# Minibinder design against an SMI1 / KNR4 family protein

The target was an SMI1 / KNR4 family protein from Pseudoalteromonas.

Target sequence: MLKEIEDIVEKAKNKKNFTQGDGASSKEISDLESDLAITLPDDYKEFLMHIGYCFWFGGVACGLVGENKRYEKLCSVMIKNSYYREFYGQDDSYSPVPEEGLVIGKWSGGGYYFLFSEESQRSGEVGLFLTETYGQEVSKFKSFTDYFSFLVTGSPDPEPVDVDYDKLIDIIEG

Starting binder sequence: MSLKEKLDDFFMLYEDVRDALDELALKTRKEMKDGPGQELIKAIREIKREMYKELKKMEKIVN

This is the structural model for those sequences.
Amino acid sequence: MLKEIEDIVEKAKNKKNFTQGDGASSKEISDLESDLAITLPDDYKEFLMHIGYCFWFGGVACGLVGENKRYEKLCSVMIKNSYYREFYGQDDSYSPVPEEGLVIGKWSGGGYYFLFSEESQRSGEVGLFLTETYGQEVSKFKSFTDYFSFLVTGSPDPEPVDVDYDKLIDIIEG
Amino acid sequence: MSLKEKLDDFFMLYEDVRDALDELALKTRKEMKDGPGQELIKAIREIKREMYKELKKMEKIVN
Repeated sequence: MLKEIEDIVEKAKNKKNFTQGDGASSKEISDLESDLAITLPDDYKEFLMHIGYCFWFGGVACGLVGENKRYEKLCSVMIKNSYYREFYGQDDSYSPVPEEGLVIGKWSGGGYYFLFSEESQRSGEVGLFLTETYGQEVSKFKSFTDYFSFLVTGSPDPEPVDVDYDKLIDIIEG
Repeated sequence: MSLKEKLDDFFMLYEDVRDALDELALKTRKEMKDGPGQELIKAIREIKREMYKELKKMEKIVN
């Protein structure tokens, strides 16, 4: 788990503009869990503890930024989670952000990545939810580790998820 | 200011502009539901698509 995260980070360090955090304390991680009332998957906690957050030109793995105000908006999982819950909560046509987990990233084509907490029946999975499907999930990863590897290396590919076409027709026509 | 710092600043601005365009499209959908509203939403989608395309070209050059 930690070794896989470290291996992905080593690959990301080959990017010329790579930046990473200093890692989060156990208290910072516990505070995140309390604030959101969730239990984080172990691989994401390993990422937060040892890395914190990272980014390169064109990519971000959000986390806990500590005192770094310069990268806070880009990299803070708390800011991303609050932003997308507010954005998708403004209009009843959108599926709301799921409850049991947190938003961990932005998809630059219009959407967000959501990590399911340990309380979820989908514990540890990462889903991609799009604006163009009115907040429906379109693909998923089995874990944060696979999602992070995909961001850095392009592999593994996510698994497609079937969109509820009847629901989309009802929204558009209704 | 170094090249790295300029690229970091640009990427952060790029992300902000993406958010602003998404917010504009949402507001337009809610408040401007007829033909002109649909034209504006289409223009926003085009801007986002072109920005994304060019960012990906830059990403390949930089990384």

The structures and the effect of every swap were predicted by computer rather than measured.

## Helix contacts around target F57, Y71 and Y83

The first candidate, L7A+E23M in binder helix 1, underperformed the starting design in silico, leaving the start as the current lead. Alanine scarcely reached target N17 and F57, where leucine had rested, and methionine gave up glutamate's hydrogen bond to target Y83. Either loss could have mattered.

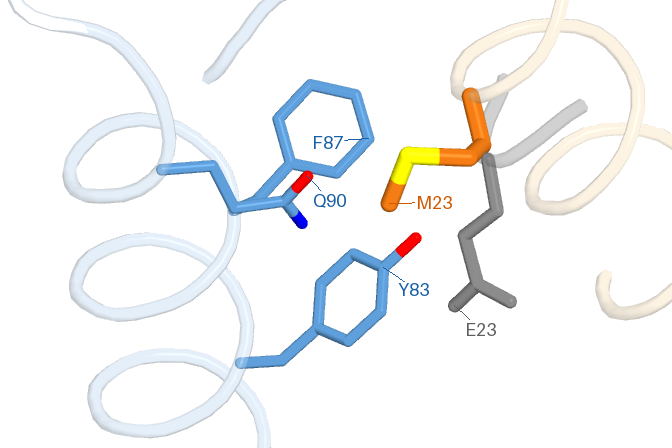
Binder swap E23M beside target Y83, F87 and Q90, with the old side chain gray, the new one orange and target residues blue. Each close-up shows one of several predicted models, with close polar atoms joined by dashes; the text follows the consensus of the predictions, so the two can differ.

L55R, in helix 2, performed on a par with the current lead and was not kept. Arginine stayed against target F57 and added a hydrogen bond to the target G58 backbone, without evident benefit.

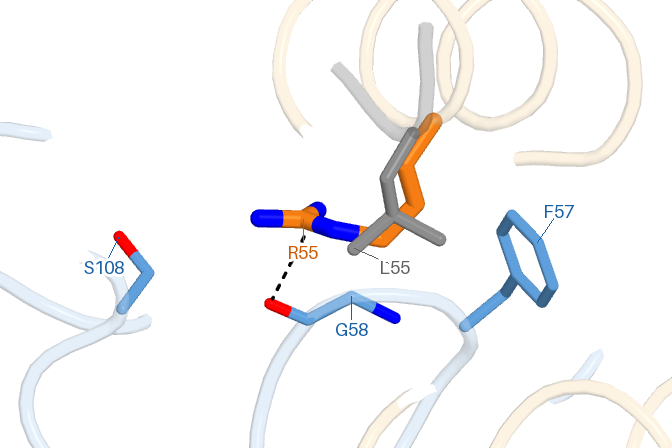
Binder swap L55R near target F57, G58 and S108.

With M12W, the design underperformed. Tryptophan kept methionine's contacts with target Y71 and L74 and also reached F55 and R70, but binder D9 lost its salt bridge to target R70. The bulky ring may have disturbed neighboring polar contacts.

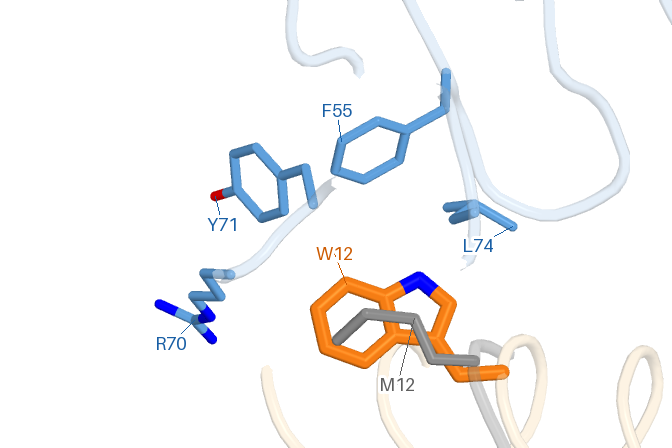
Binder swap M12W among target F55, R70, Y71 and L74.

E5D+D19L also underperformed. Binder D5 gained a salt bridge to target R70, whereas leucine at 19 could not sustain the one to target K106. Leaving that lysine beside a nonpolar group was a plausible cost, though the swaps were not separated.

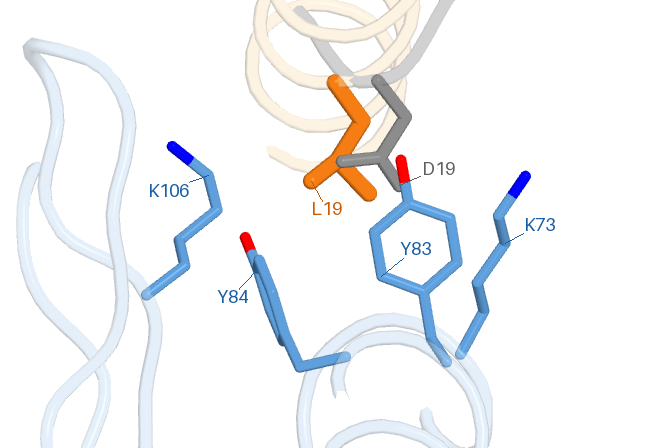
Binder swap D19L with target K73, Y83, Y84 and K106.

The candidate carrying F11H+N63L was outperformed by the current lead. Phenylalanine had covered target F57 through V60 and L74, of which histidine retained only L74. At the binder's C-terminus, leucine lost asparagine's hydrogen bond to the target F57 backbone.

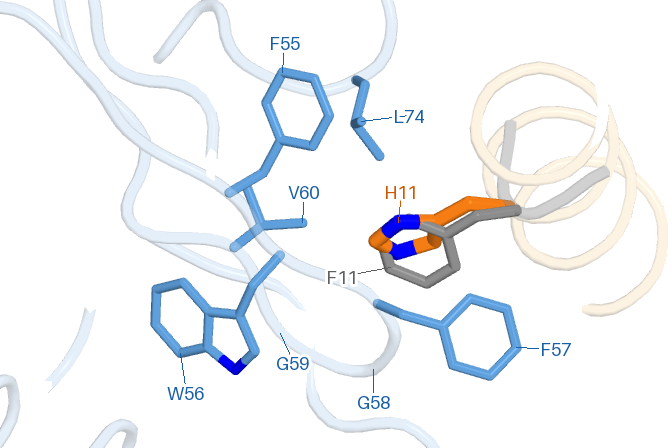
Binder swap F11H beside target F55 through V60 and L74.

## The end of helix 1 and target F87

R29L made no appreciable difference and was set aside. Leucine still touched target Y134 but dropped the salt bridge to D91 and hydrogen bond to S93, suggesting that these links to a target loop were dispensable.

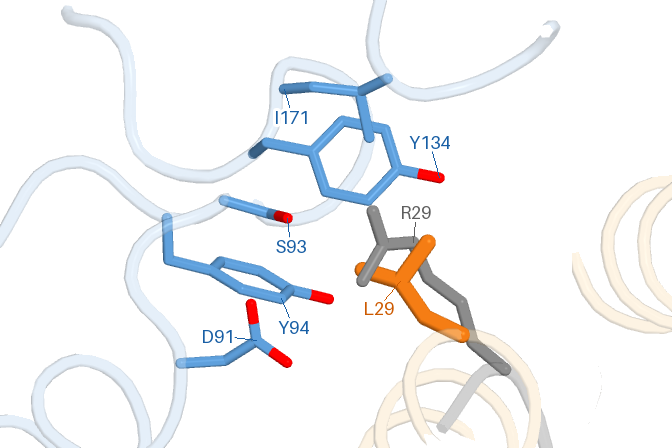
Binder swap R29L near target D91, S93 and Y134.

E23Q+L26A matched the current lead without replacing it. Glutamine preserved the hydrogen bond to target Y83, while alanine kept target F87 but no longer reached Q90 or Y94. Neither the charge at 23 nor the bulk at 26 appeared essential.

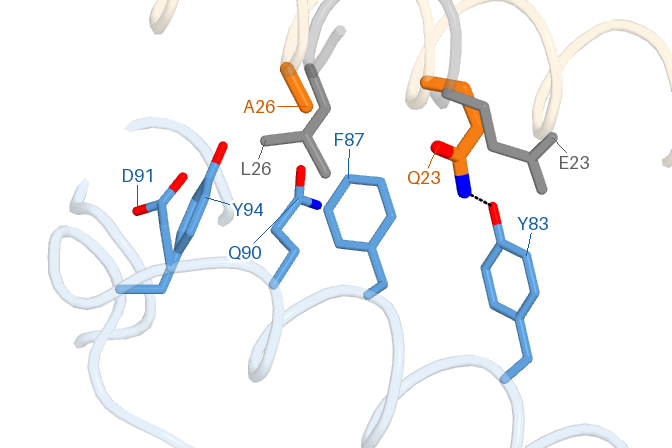
Binder swaps E23Q+L26A facing target Y83, F87, Q90 and Y94.

E23F, on its own, underperformed in silico. The ring lay against target F87 but lost Y83. Methionine had also forfeited the Y83 hydrogen bond, whereas glutamine had kept it, so a polar partner for this tyrosine probably mattered.

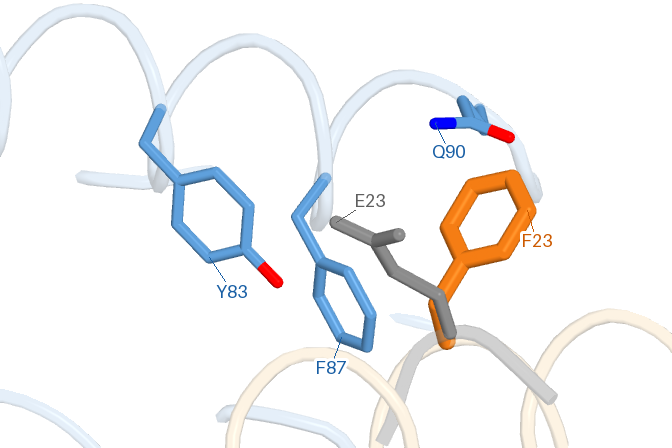
Binder swap E23F beside target Y83, F87 and Q90.

## The target's W56–G58 stretch and R70 helix

L7W+F11E came out level with the current lead and was not adopted. Tryptophan kept leucine's partners, target N17 and F57. Glutamate covered less than phenylalanine had, but stayed against target F57 and hydrogen-bonded to the G58 backbone, perhaps compensating.

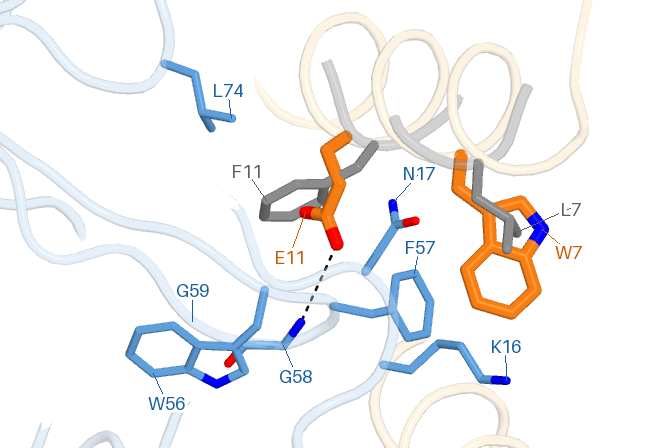
Binder swaps L7W+F11E near target N17, F57, G58 and L74.

M12Y+E59H underperformed by a wide margin. Tyrosine added target K73 to methionine's contacts, and histidine, in helix 2, added a hydrogen bond to the target F57 backbone. Contacts with target K15, N17 and D91 were lost elsewhere, but did not readily explain so large a drop.

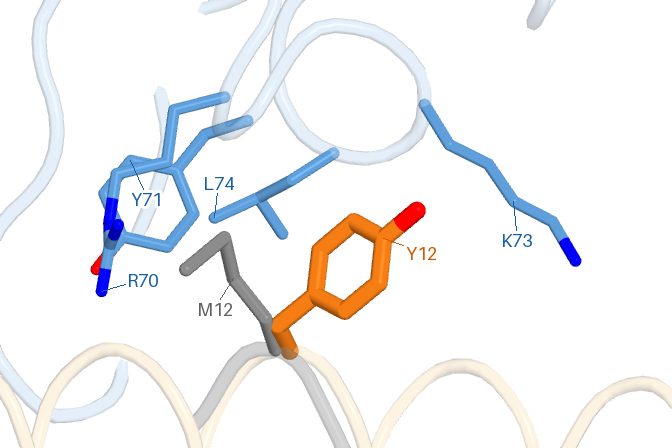
Binder swap M12Y among target R70, Y71, K73 and L74.

F11Q+L55F outperformed the starting design in silico and became the current lead. Glutamine traded broad nonpolar coverage for a hydrogen bond to the target W56 backbone while still touching F57. The new phenylalanine in helix 2 spanned target F57 and G58, where leucine had met only F57. An amide suits exposed backbone and a ring can lie flat over glycine, but neither swap could be credited alone.

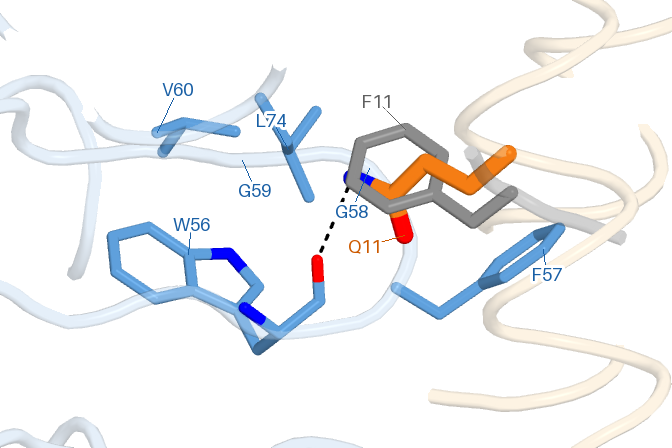
Binder swap F11Q beside target W56 through V60 and L74.

Adding D8E produced a candidate that outperformed the current lead and took its place. Glutamate kept the contact with target F55 and the hydrogen bond to Y71, and exchanged a hydrogen bond to N17 for a salt bridge to R70. Its extra methylene probably brought the charge within reach of that arginine.

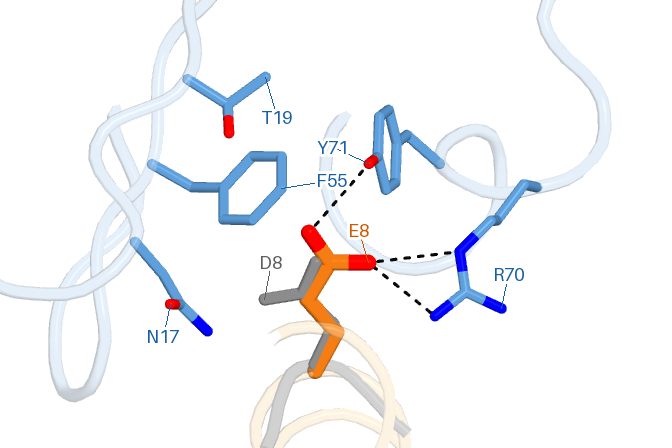
Binder swap D8E with target N17, F55, R70 and Y71.

## The middle of helix 1 and target K106

E15D+L26K underperformed and was discarded. The shorter aspartate remained at target K106 but lost L74 and a salt bridge to K80. Lysine at 26 hydrogen-bonded to the target F87 backbone and touched Y94 in place of Q90. These contacts did not reveal which swap was costly.

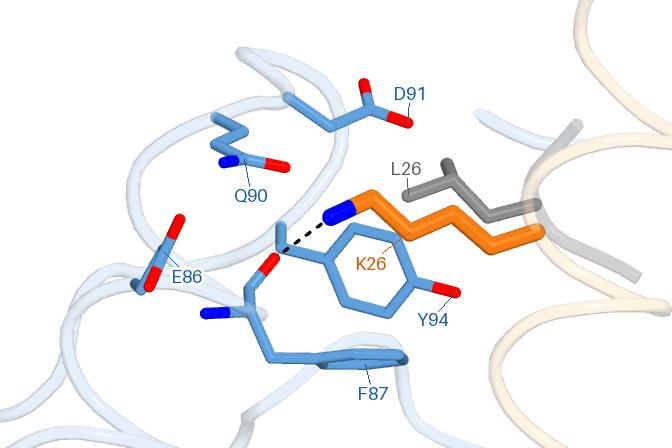
Binder swap L26K near target F87, Q90, D91 and Y94.

E15D+R18I outperformed the current lead, and both swaps were carried forward. Aspartate again touched only target K106. Isoleucine gave up arginine's hydrogen bonds to the target S108 and G109 backbone and settled against K106. Replacing a positive charge near that lysine with a nonpolar side chain may have helped. E15D had now appeared in both a loss and a gain, so its own effect remained uncertain.

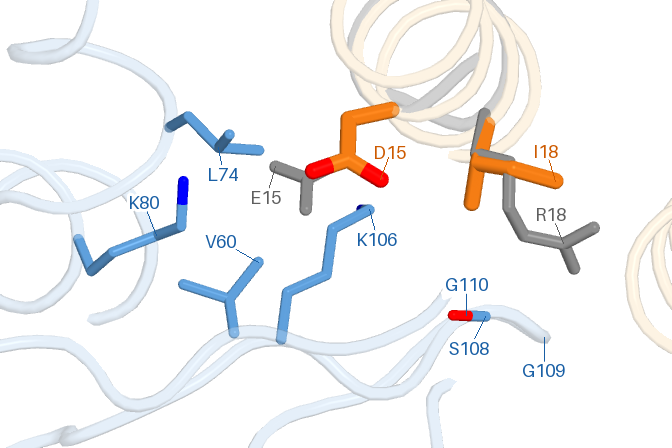
Binder swaps E15D+R18I around target L74, K80, K106, S108 and G109.

## The flanks of helix 1

With E8K+F10V, the design underperformed severely. No reliable bound arrangement was predicted, so new contacts could not be read. Binder E8 had paired with target R70, and binder F10 had touched target F57; charge reversal and a smaller side chain might each have hurt.

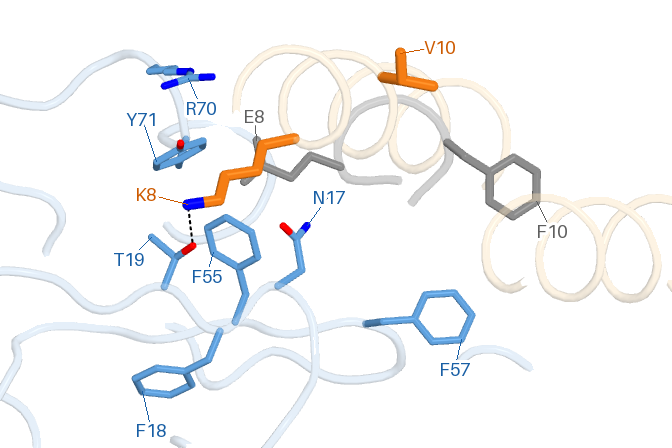
Binder swaps E8K+F10V with target F55, F57, R70 and Y71.

L26Q left performance essentially unchanged and was not retained. In place of leucine's nonpolar contacts, glutamine offered hydrogen bonds to target Q90 and the F87 backbone while staying against F87 and Y94. The site apparently accepted either chemistry.

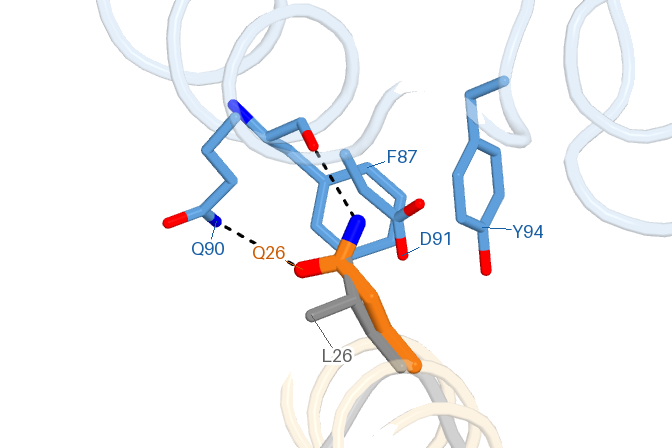
Binder swap L26Q facing target F87, Q90, D91 and Y94.

E8K+D22P greatly underperformed the current lead. Lysine stayed beside target F55 and Y71 but lost the R70 salt bridge, and proline lost aspartate's hydrogen bond to target T131. Repulsion from R70 would fit both E8K candidates, although proline could also have strained helix 1.

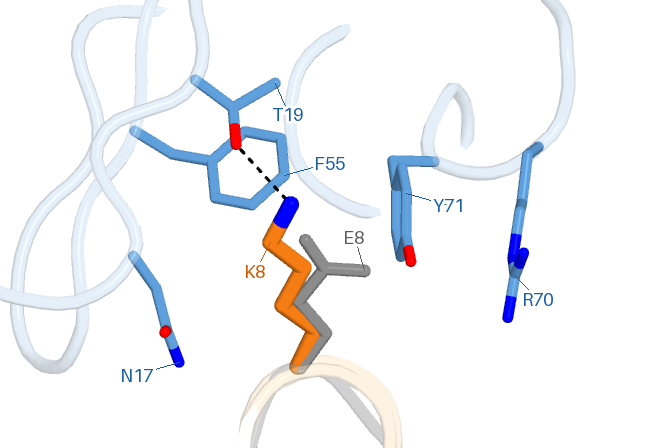
Binder swap E8K near target N17, T19, F55, R70 and Y71.

## The whole interface

The best design combined D8E+F11Q+E15D+R18I+L55F. It far outperformed the start in silico, and its interface was predicted with confidence.

Final binder sequence: MSLKEKLEDFQMLYDDVIDALDELALKTRKEMKDGPGQELIKAIREIKREMYKEFKKMEKIVN

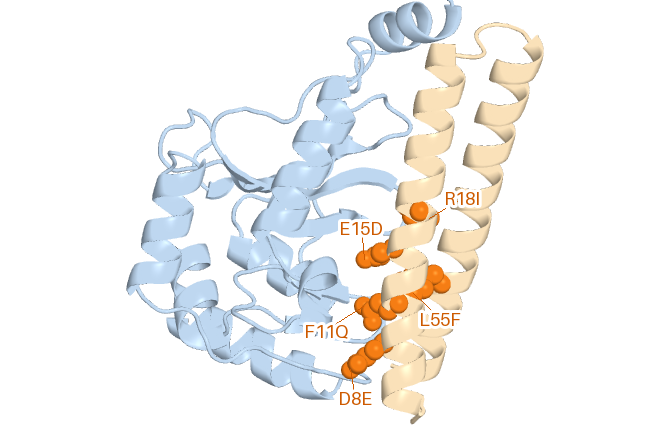
The final complex, with the target pale blue, the binder pale orange and side chains that differ from the start as orange spheres.

The predictions favored an acidic face on helix 1: binder E8 and D9 paired with target R70, binder D16 with target K73, and binder D19 with target K106. Glutamate was preferred to aspartate at 8. Nonpolar I18, introduced together with D15, also suited the K106 site, and binder position 23 appeared to need a hydrogen-bonding side chain, glutamate or glutamine, for target Y83.

Around target F57, the favored arrangement was a hydrophobic cluster of binder L7, F10, F55, M58 and V62, with binder Q11 bonding to the target W56 backbone. Binder Q11 and F55 were supported only as a pair. Positions 26 and 29 tolerated the uncharged replacements tried.

The predictions argued against large aromatics at binder 12 and nonpolar residues at 23. On the less certain evidence of paired swaps, they also disfavored lysine at 8, leucine at 19 and proline at 22.